User: One aspartate on my target, a bacterial nuclear transport factor 2 family protein, meets an isoleucine, a serine and a lysine of an 88-residue minibinder. What surrounds it?

Target: MTEQDVQDWLDAYGQAWVEGDADQAAALFSDIATYRETPFDDAMRGRGEIREYWQKNAADAQIDVEFSSQVWAVNDDTAIAGWQACFTRKASRTRVELDGTFKLVFSGGSGTLLCMRLEEWWHIRES

Starting binder: SEAEKIVKKYAEKFKKAYEEGEIKSYKDFLETLIIVLSEAKVYIYLTVARKKREGSPEAAKEVEALKALRKELRALAKKAKEELRKLQ

In silico complex, binder last:
């Protein structure tokens, strides 16, 4: 797994967010993946829960999404990346900025690179 | 072509789900179709990224065909989602 492989995956993740495509977002993960949005909550498990989270909290709730990412490190199947996002909340019309870090663990199989575990930490600013 | 290989790959994946008894209703059909189409769209996106880096005239032609295929699959997935929503 190369840094470019991880960057391509992150670009696809960002595109799913920009397009509000929760099914594409879920398809970036393995069937048994975990997704921990905050260390204070239980991880979501499997594509179904990931899809529902994305549908409710991103696709249905946000517009004018922008995303960027930078791979910081890759070791075996693990990557650390920085990312930035901004979007407008549909309900309040406020602009939100996020700056965060992903820890990503990928499946080691051949073919399409799928995420097995996503953990994130982020700061948020609203205006 | 790469586009033809992808269509065959994901058509076979769908057929396998049917053969294994995973599709027993119109709802199951739509859900499986959405999953398979979404997997194909991701695979195409990553393949396009790789082909763009190759830079040859042949790769550029493949990129255009792959982008067109992805657009068609996105439209089909949208229709399947609309149909699924009617069942709920």
């Amino acid at each position: 797994m190369t840094e470019q492989d991880v960057q391509d995956w992150l670009d696809a993740y960002g595109q799913a967010w920009v397009e509000g495509d929760a099914d594409q977002a879920a398809a970036l993960f393995s069937d048994i993946a975990t997704y921990r949005e905050t260390p204070f909550d239980d991880a979501m498990r499997g594509r179904g829960e990931i899809r529902e989270y994305w549908q409710k909290n991103a696709a249905d709730a946000q517009i004018d999404v922008e995303f960027s990412s930078q791979v910081w490190a890759v070791n075996d199947d693990t990557a650390i990346a920085g990312w930035q996002a901004c979007f407008t909340r549909k309900a309040s019309r406020t602009r939100v900025e996020l700056d965060g870090t992903f820890k990503l663990v990928f499946s080691g199989g051949s073919g399409t690179l799928l995420c097995m575990r996503l953990e994130e930490w982020w700061h948020i600013r609203e205006s | 072509s790469e586009a033809e290989k992808i269509v065959k790959k994901y058509a076979e994946k769908f057929k396998k789900a049917y053969e294994e008894g995973e599709i027993k209703s119109y709802k199951d059909f739509l859900e499986t179709l959405i999953i398979v189409l979404s997997e194909a769209k991701v695979y195409i996106y990553l393949t396009v990224a790789r082909k763009k880096r190759e830079g040859s005239p042949e790769a550029a032609k493949e990129v255009e065909a792959l982008k067109a295929l992805r657009k068609e699959l996105r439209a089909l997935a949208k229709k399947a989602k609309e149909e699924l929503r009617k069942l709920q």

Advisor: That is D23, on a mostly helical, acidic face that includes the target's D8, D11, E19 and D21. The binder lays its second helix across this face, while its third supplies R70, R74 and K81. All structures and outcomes here are computed predictions, with no experimental check. Each trial is compared with the reference, the best design so far.

User: I'm tempted to drop K41I/A49S from the panel. Would I miss a better binder?

Advisor: Yes, it is predicted to bind far better and becomes the reference. On the second helix, K41 gives up a salt bridge to the target's D21, and isoleucine packs against Q24 instead. S49 only grazes the target's D8, where alanine packed, and the binder's R70 gains a salt bridge to E19. Nonpolar packing may suit position 41 better than charge, but neither substitution is tested alone.

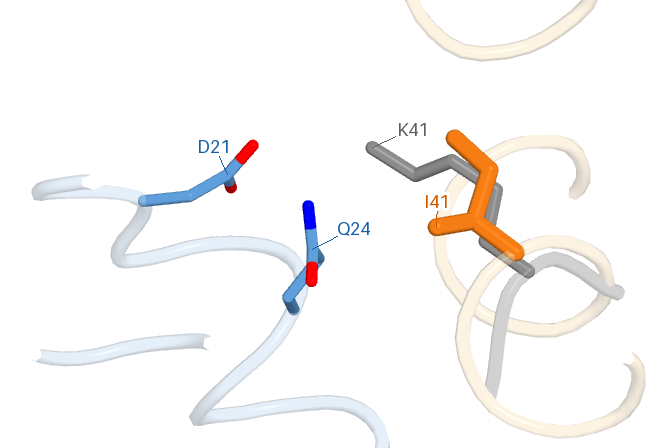
K41I near D21 and Q24, with the old side chain gray, the new one orange and target residues blue. The close-ups each come from a single predicted structure, whose polar contacts are dashed; the text follows the consensus of the predictions, so the two can differ.

User: Describe how R74S binds compared with the reference.

Advisor: It is predicted to bind about as well, so the reference stays. R74 packs against the target's E19 and forms a salt bridge with it, while serine makes no lasting contact. The bridge seems dispensable, perhaps because R70 also pairs with E19.

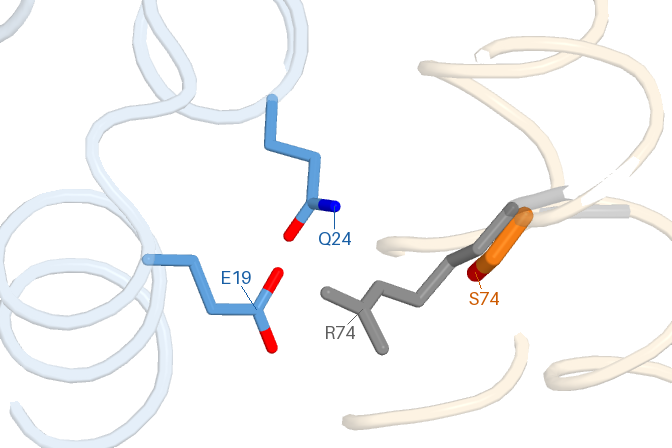
R74S beside the target's E19 and Q24.

User: Is K15L/E64K worth pursuing?

Advisor: No, predicted binding is worse. These positions, on the binder's first and third helices, have no steady target contact before or after. R70 loses its hydrogen bond to the target's Q24, but the contacts don't explain why.

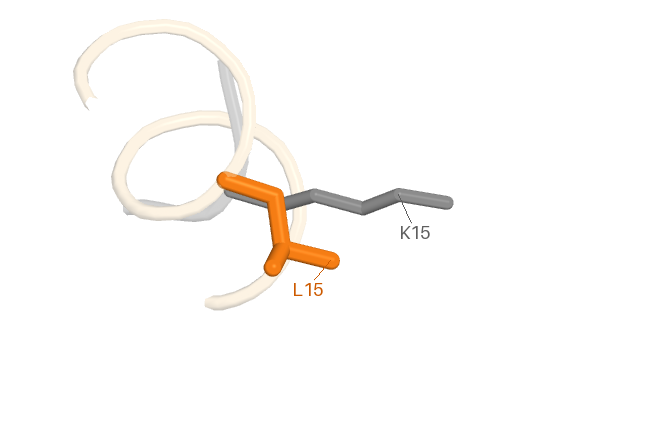
K15L, with no target residue close enough to draw.

User: Would dropping R53K/K81M cost me a better binder?

Advisor: No, predicted binding falls sharply, and the variant has no reliable pose. In the reference, R53 packs against the target's Q4 and pairs with D8, while K81 forms salt bridges with D21 and D23. Lysine keeps the charge at 53 and methionine removes it at 81, making K81M the likelier cause, though this trial cannot separate them.

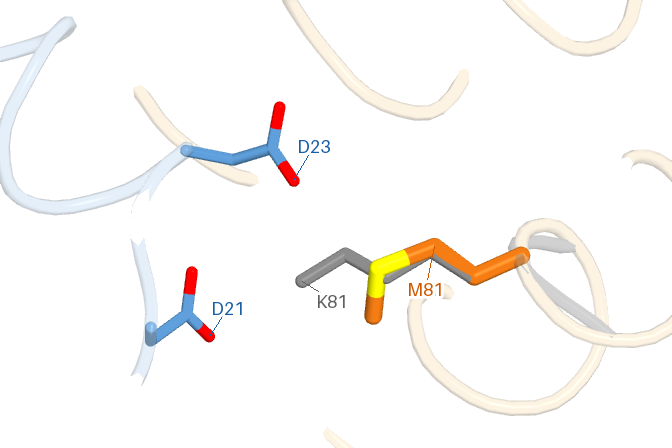
K81M near the target's D21 and D23, with the variant laid onto the reference pose.

User: How does R70Y/R74D compare with the reference?

Advisor: It is predicted to bind much more weakly. Both arginines paired with the target's E19, R70 also bonded to Q24, and neither replacement holds a contact. Elsewhere, the binder's Y45 leaves D11 and Q15, R53 picks up D5, S49 packs against D8, and K13 nears the target's like-charged R47. Removing both positive charges and adding a negative one plausibly shifts the binder on this acidic face.

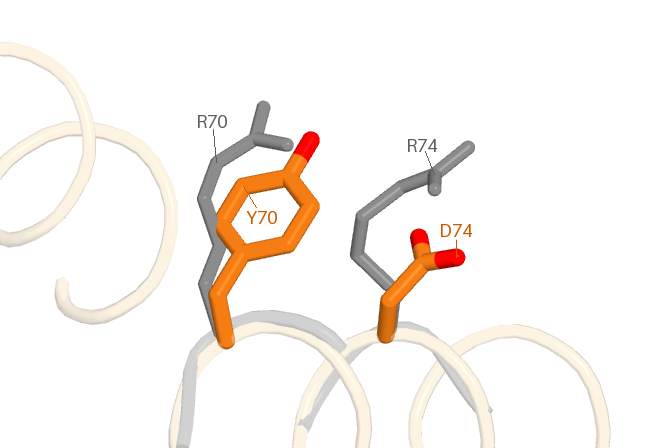
R70Y/R74D, with the old binder laid onto the new pose and no target residue close enough to draw.

User: Is R70L/K81Q worth following up?

Advisor: No, it is predicted to bind far worse and cannot be placed with confidence. Neutral side chains cannot make the salt bridges from R70 to the target's E19 or from K81 to D21 and D23. Either loss could be responsible.

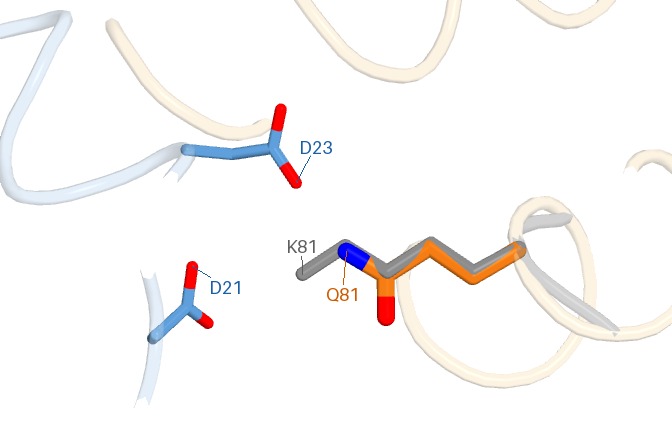
K81Q near the target's D21 and D23, with the variant laid onto the reference pose.

User: I'm inclined to skip V42T. Would I miss an improvement?

Advisor: No, the predicted decline is large. V42, midway along the second helix, packs against the target's Q24, A27 and L28. Threonine keeps A27 and L28 but loses Q24, as does the binder's R70. The two side chains are similar in shape, so the likely problem is a hydroxyl replacing a methyl on a nonpolar patch.

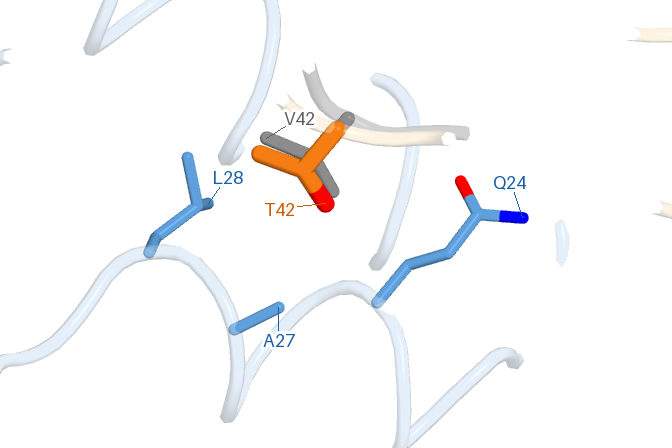
V42T beside the target's Q24, A27 and L28.

User: Describe the binding of Y45P/R74K against the reference.

Advisor: It is predicted to be much weaker. The ring of Y45 lies across the target's D11, A12 and Q15, and proline loses all of that while probably distorting the second helix. K74 keeps the salt bridge to E19, though not the packing. Since even serine is tolerated at 74, Y45P is the likelier cause.

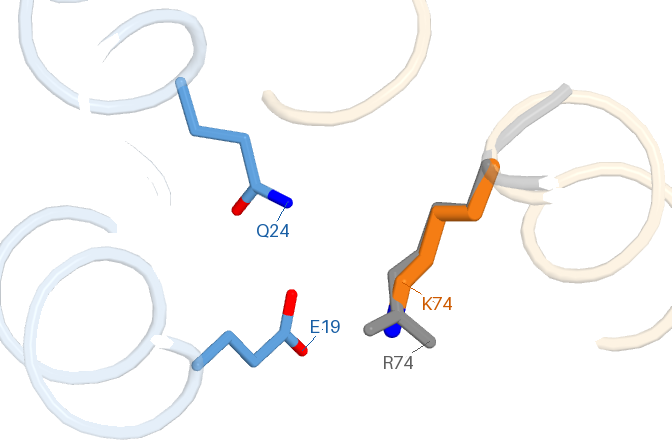
R74K beside the target's E19 and Q24.

User: Does I41Y/L46T merit pursuing?

Advisor: Not for binding, which is predicted to be about unchanged. Y41 still packs against the target's Q24 and adds a hydrogen bond to E19, and T46 touches D8 as leucine did. Meanwhile, the binder's R70 loses E19 and Q24, and V42 loses A27. Gains and losses may cancel.

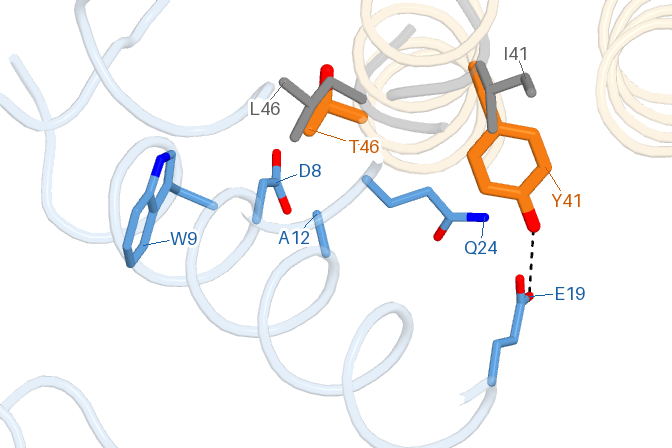
I41Y/L46T among the target's D8, W9, A12, E19 and Q24.

User: If I leave out L46I, do I miss a better binder?

Advisor: Yes, it is predicted to bind better and becomes the reference, carrying K41I/A49S with it. Leucine packs against the target's D8, whereas isoleucine reaches A12 as well, although the binder's V42 loses A27. Branching closer to the backbone may fit the flat surface around that small alanine better.

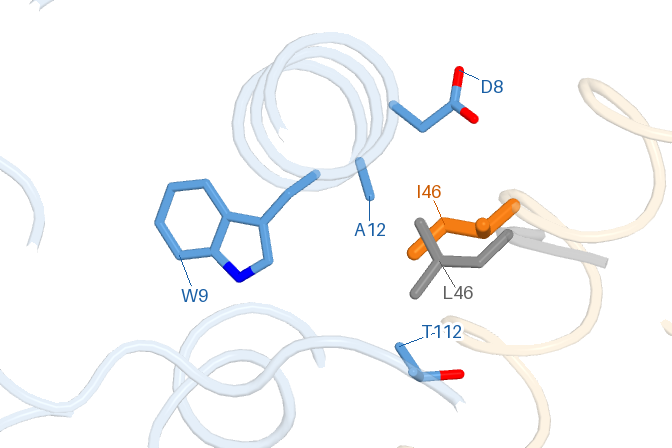
L46I among the target's D8, W9, A12 and T112.

User: How does R74A bind relative to this reference?

Advisor: About equally, by prediction. Alanine gives up the packing and salt bridge with the target's E19, just as serine does. An exposed salt bridge often adds little, because water already solvates both charges well.

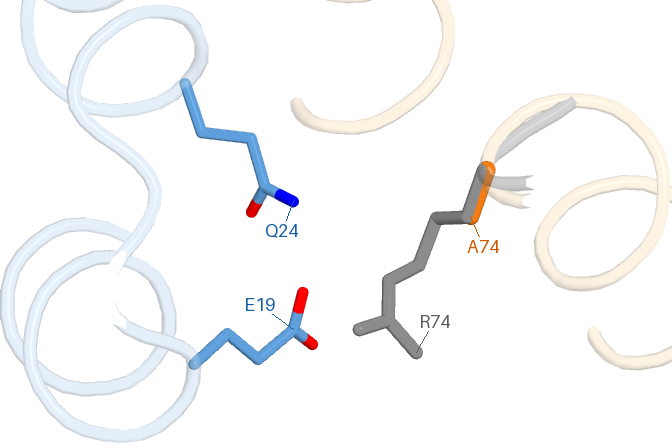
R74A beside the target's E19 and Q24.

User: Is Y45D/R53K worth taking further?

Advisor: No, it is predicted to bind worse. D45 touches the target's A12 and Q15 but loses the packing on D11 and the hydrogen bond to Q15 that tyrosine makes in this reference. K53 keeps Q4 and D8 and adds a salt bridge to D11. The binder's I46 trades A12 for W9, S49 bonds to D8, and V42 regains A27. Swapping a ring for an acid on an acidic face may outweigh those gains.

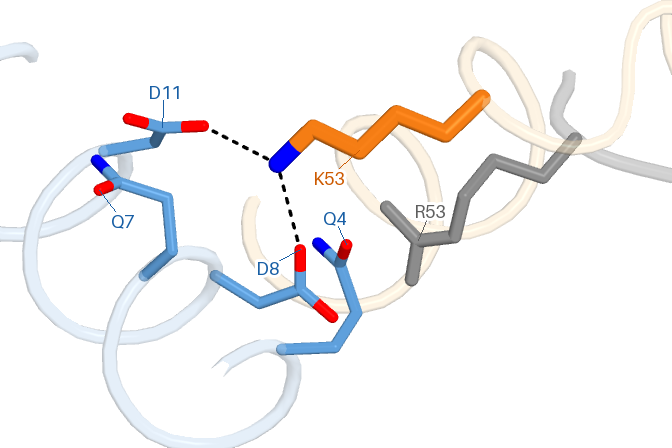
R53K among the target's Q4, Q7, D8 and D11.

User: I'm tempted to cut Y43L. Would a better binder go with it?

Advisor: No, predicted binding is about the same. Tyrosine and leucine both only brush T112, in a target loop, so this second-helix position seems peripheral.

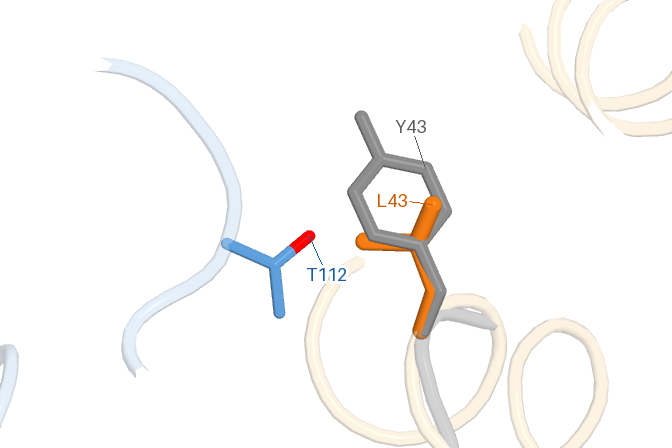
Y43L beside the target's T112.

User: Describe how Y45T/R53D measures up to the reference.

Advisor: It is predicted to bind far more weakly. T45 retains only the target's A12. D53 makes a hydrogen bond to Q4 but sets a negative charge beside D8, where arginine formed a salt bridge. The binder's R70 also loses E19 and Q24, and R74 stops packing on E19. Lost ring packing and charge repulsion probably both contribute.

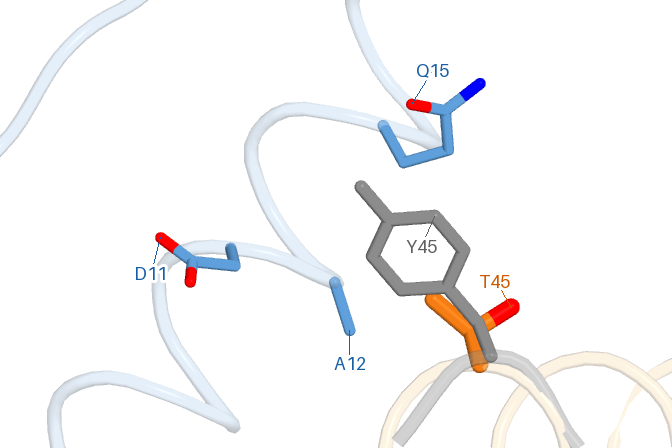
Y45T beside the target's D11, A12 and Q15.

User: Is I46P worth pursuing for binding?

Advisor: No, it is predicted to bind worse. Proline keeps the target's D8 but loses A12, and a hydrogen bond from the binder's S49 to D8 and renewed packing of V42 on A27 do not seem to compensate. Proline also lacks the backbone NH that a helix relies on, which may add strain.

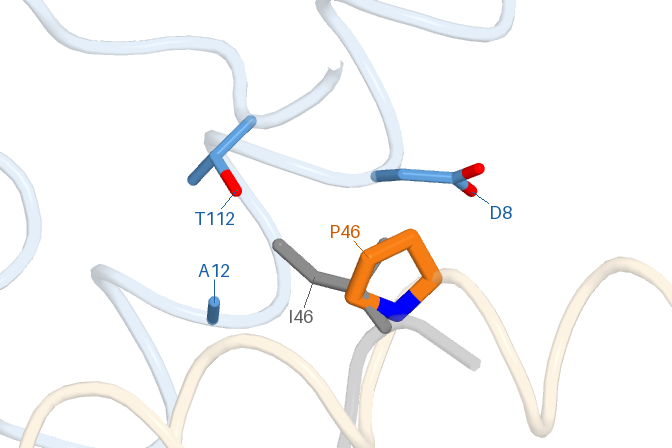
I46P among the target's D8, A12 and T112.

User: Would setting S38R aside lose me a better binder?

Advisor: No, predicted binding drops steeply, with no dependable pose. S38, on the second helix, packs against the target's D23. Arginine looks attractive beside an aspartate, but there is probably too little room for it.

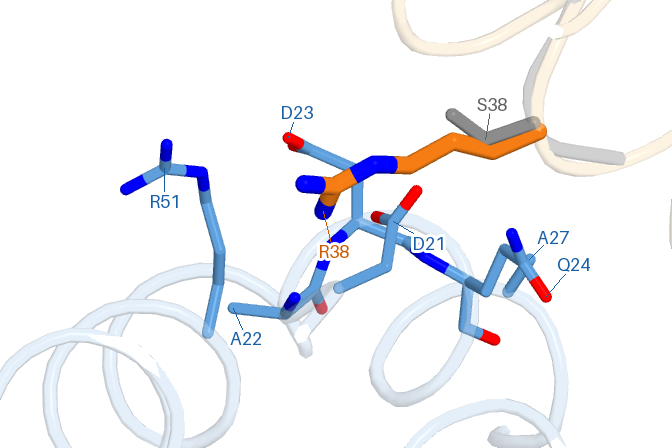
S38R near the target's D21, D23, Q24 and R51, with the variant laid onto the reference pose.

User: How does I35E/I46L bind next to the reference?

Advisor: Much more weakly, by prediction. Position 35 only skims the target's R47 with either side chain, and returning to leucine at 46 gives up A12. The binder's R70 loses its bond to Q24, and R74 its packing on E19. Undoing L46I probably explains part of the drop, and an extra acid facing an acidic target may add to it.

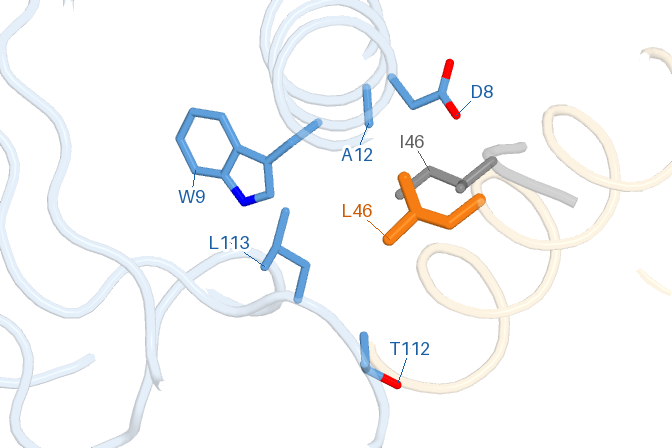
I46L among the target's D8, W9, A12, T112 and L113.

User: Does S38N deserve a follow-up?

Advisor: No, predicted binding is worse. Asparagine keeps the packing on the target's D23 and adds Q24, so more contact need not mean a better fit. Its penalty is smaller than arginine's, consistent with a tight space that suits a small side chain.

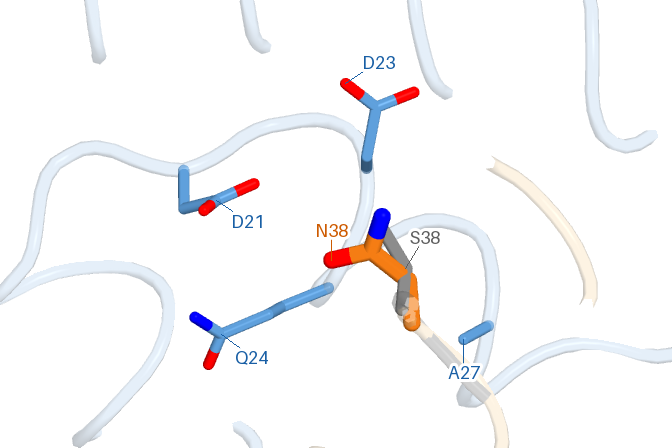
S38N among the target's D21, D23, Q24 and A27.

User: I'm tempted to drop K81M on its own. Would I miss a better binder?

Advisor: No, it is predicted to bind far worse, with no trustworthy pose. Methionine has roughly lysine's length but cannot form salt bridges with the target's D21 and D23. This substitution is enough by itself, suggesting that the lost charge also hurt R53K/K81M and R70L/K81Q.

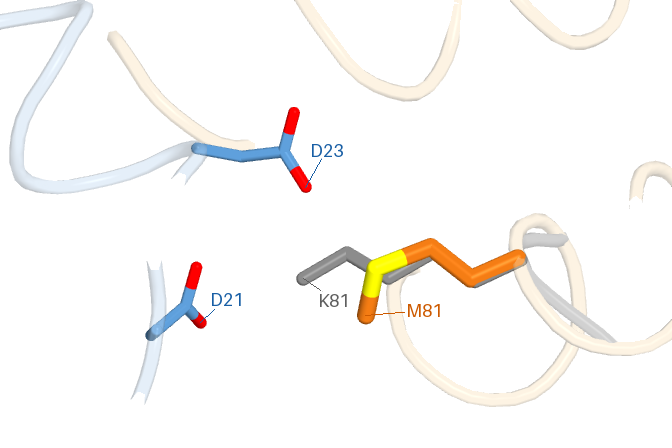
K81M near the target's D21 and D23, with the variant laid onto the reference pose.

User: Which design is best overall?

Advisor: K41I/L46I/A49S, which is predicted to bind far better than the start, with a confidently modelled interface.

Final binder: SEAEKIVKKYAEKFKKAYEEGEIKSYKDFLETLIIVLSEAIVYIYITVSRKKREGSPEAAKEVEALKALRKELRALAKKAKEELRKLQ

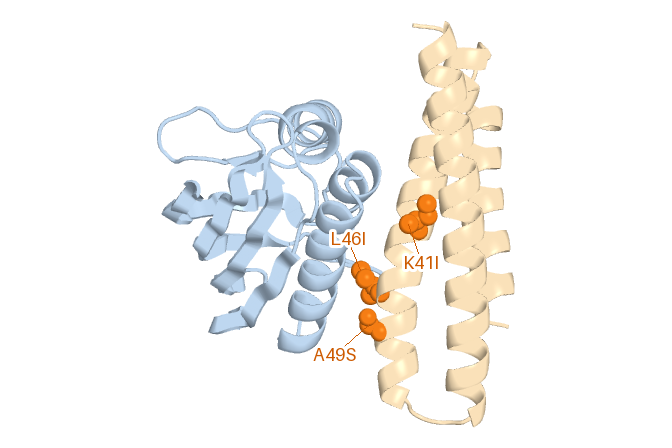
The whole final complex, with the target pale blue, the binder pale orange and the side chains that differ from the start as orange spheres.

User: What does this target want from a binder?

Advisor: The predictions favor close packing along the second helix, flanked by positive charges. The clearest needs are lysine at binder position 81 for the target's D21 and D23, a small residue at 38 against D23, nonpolar valine at 42 against Q24 and L28, and isoleucine at 46 against D8 and A12.

Paired substitutions give weaker support for an uncharged, bulky side chain at 41 against Q24, tyrosine at 45 across D11, A12 and Q15, and a positive charge at 53 near D8. R70 reaches E19 and Q24, but its own contribution is unresolved. The binder's I34 against D23 and E39 against R47 are untested, while positions 43 and 74 tolerate some change.

The predictions argue against neutralizing 81, enlarging 38, making 42 polar, putting proline in the second helix, or adding acids that face the target's own.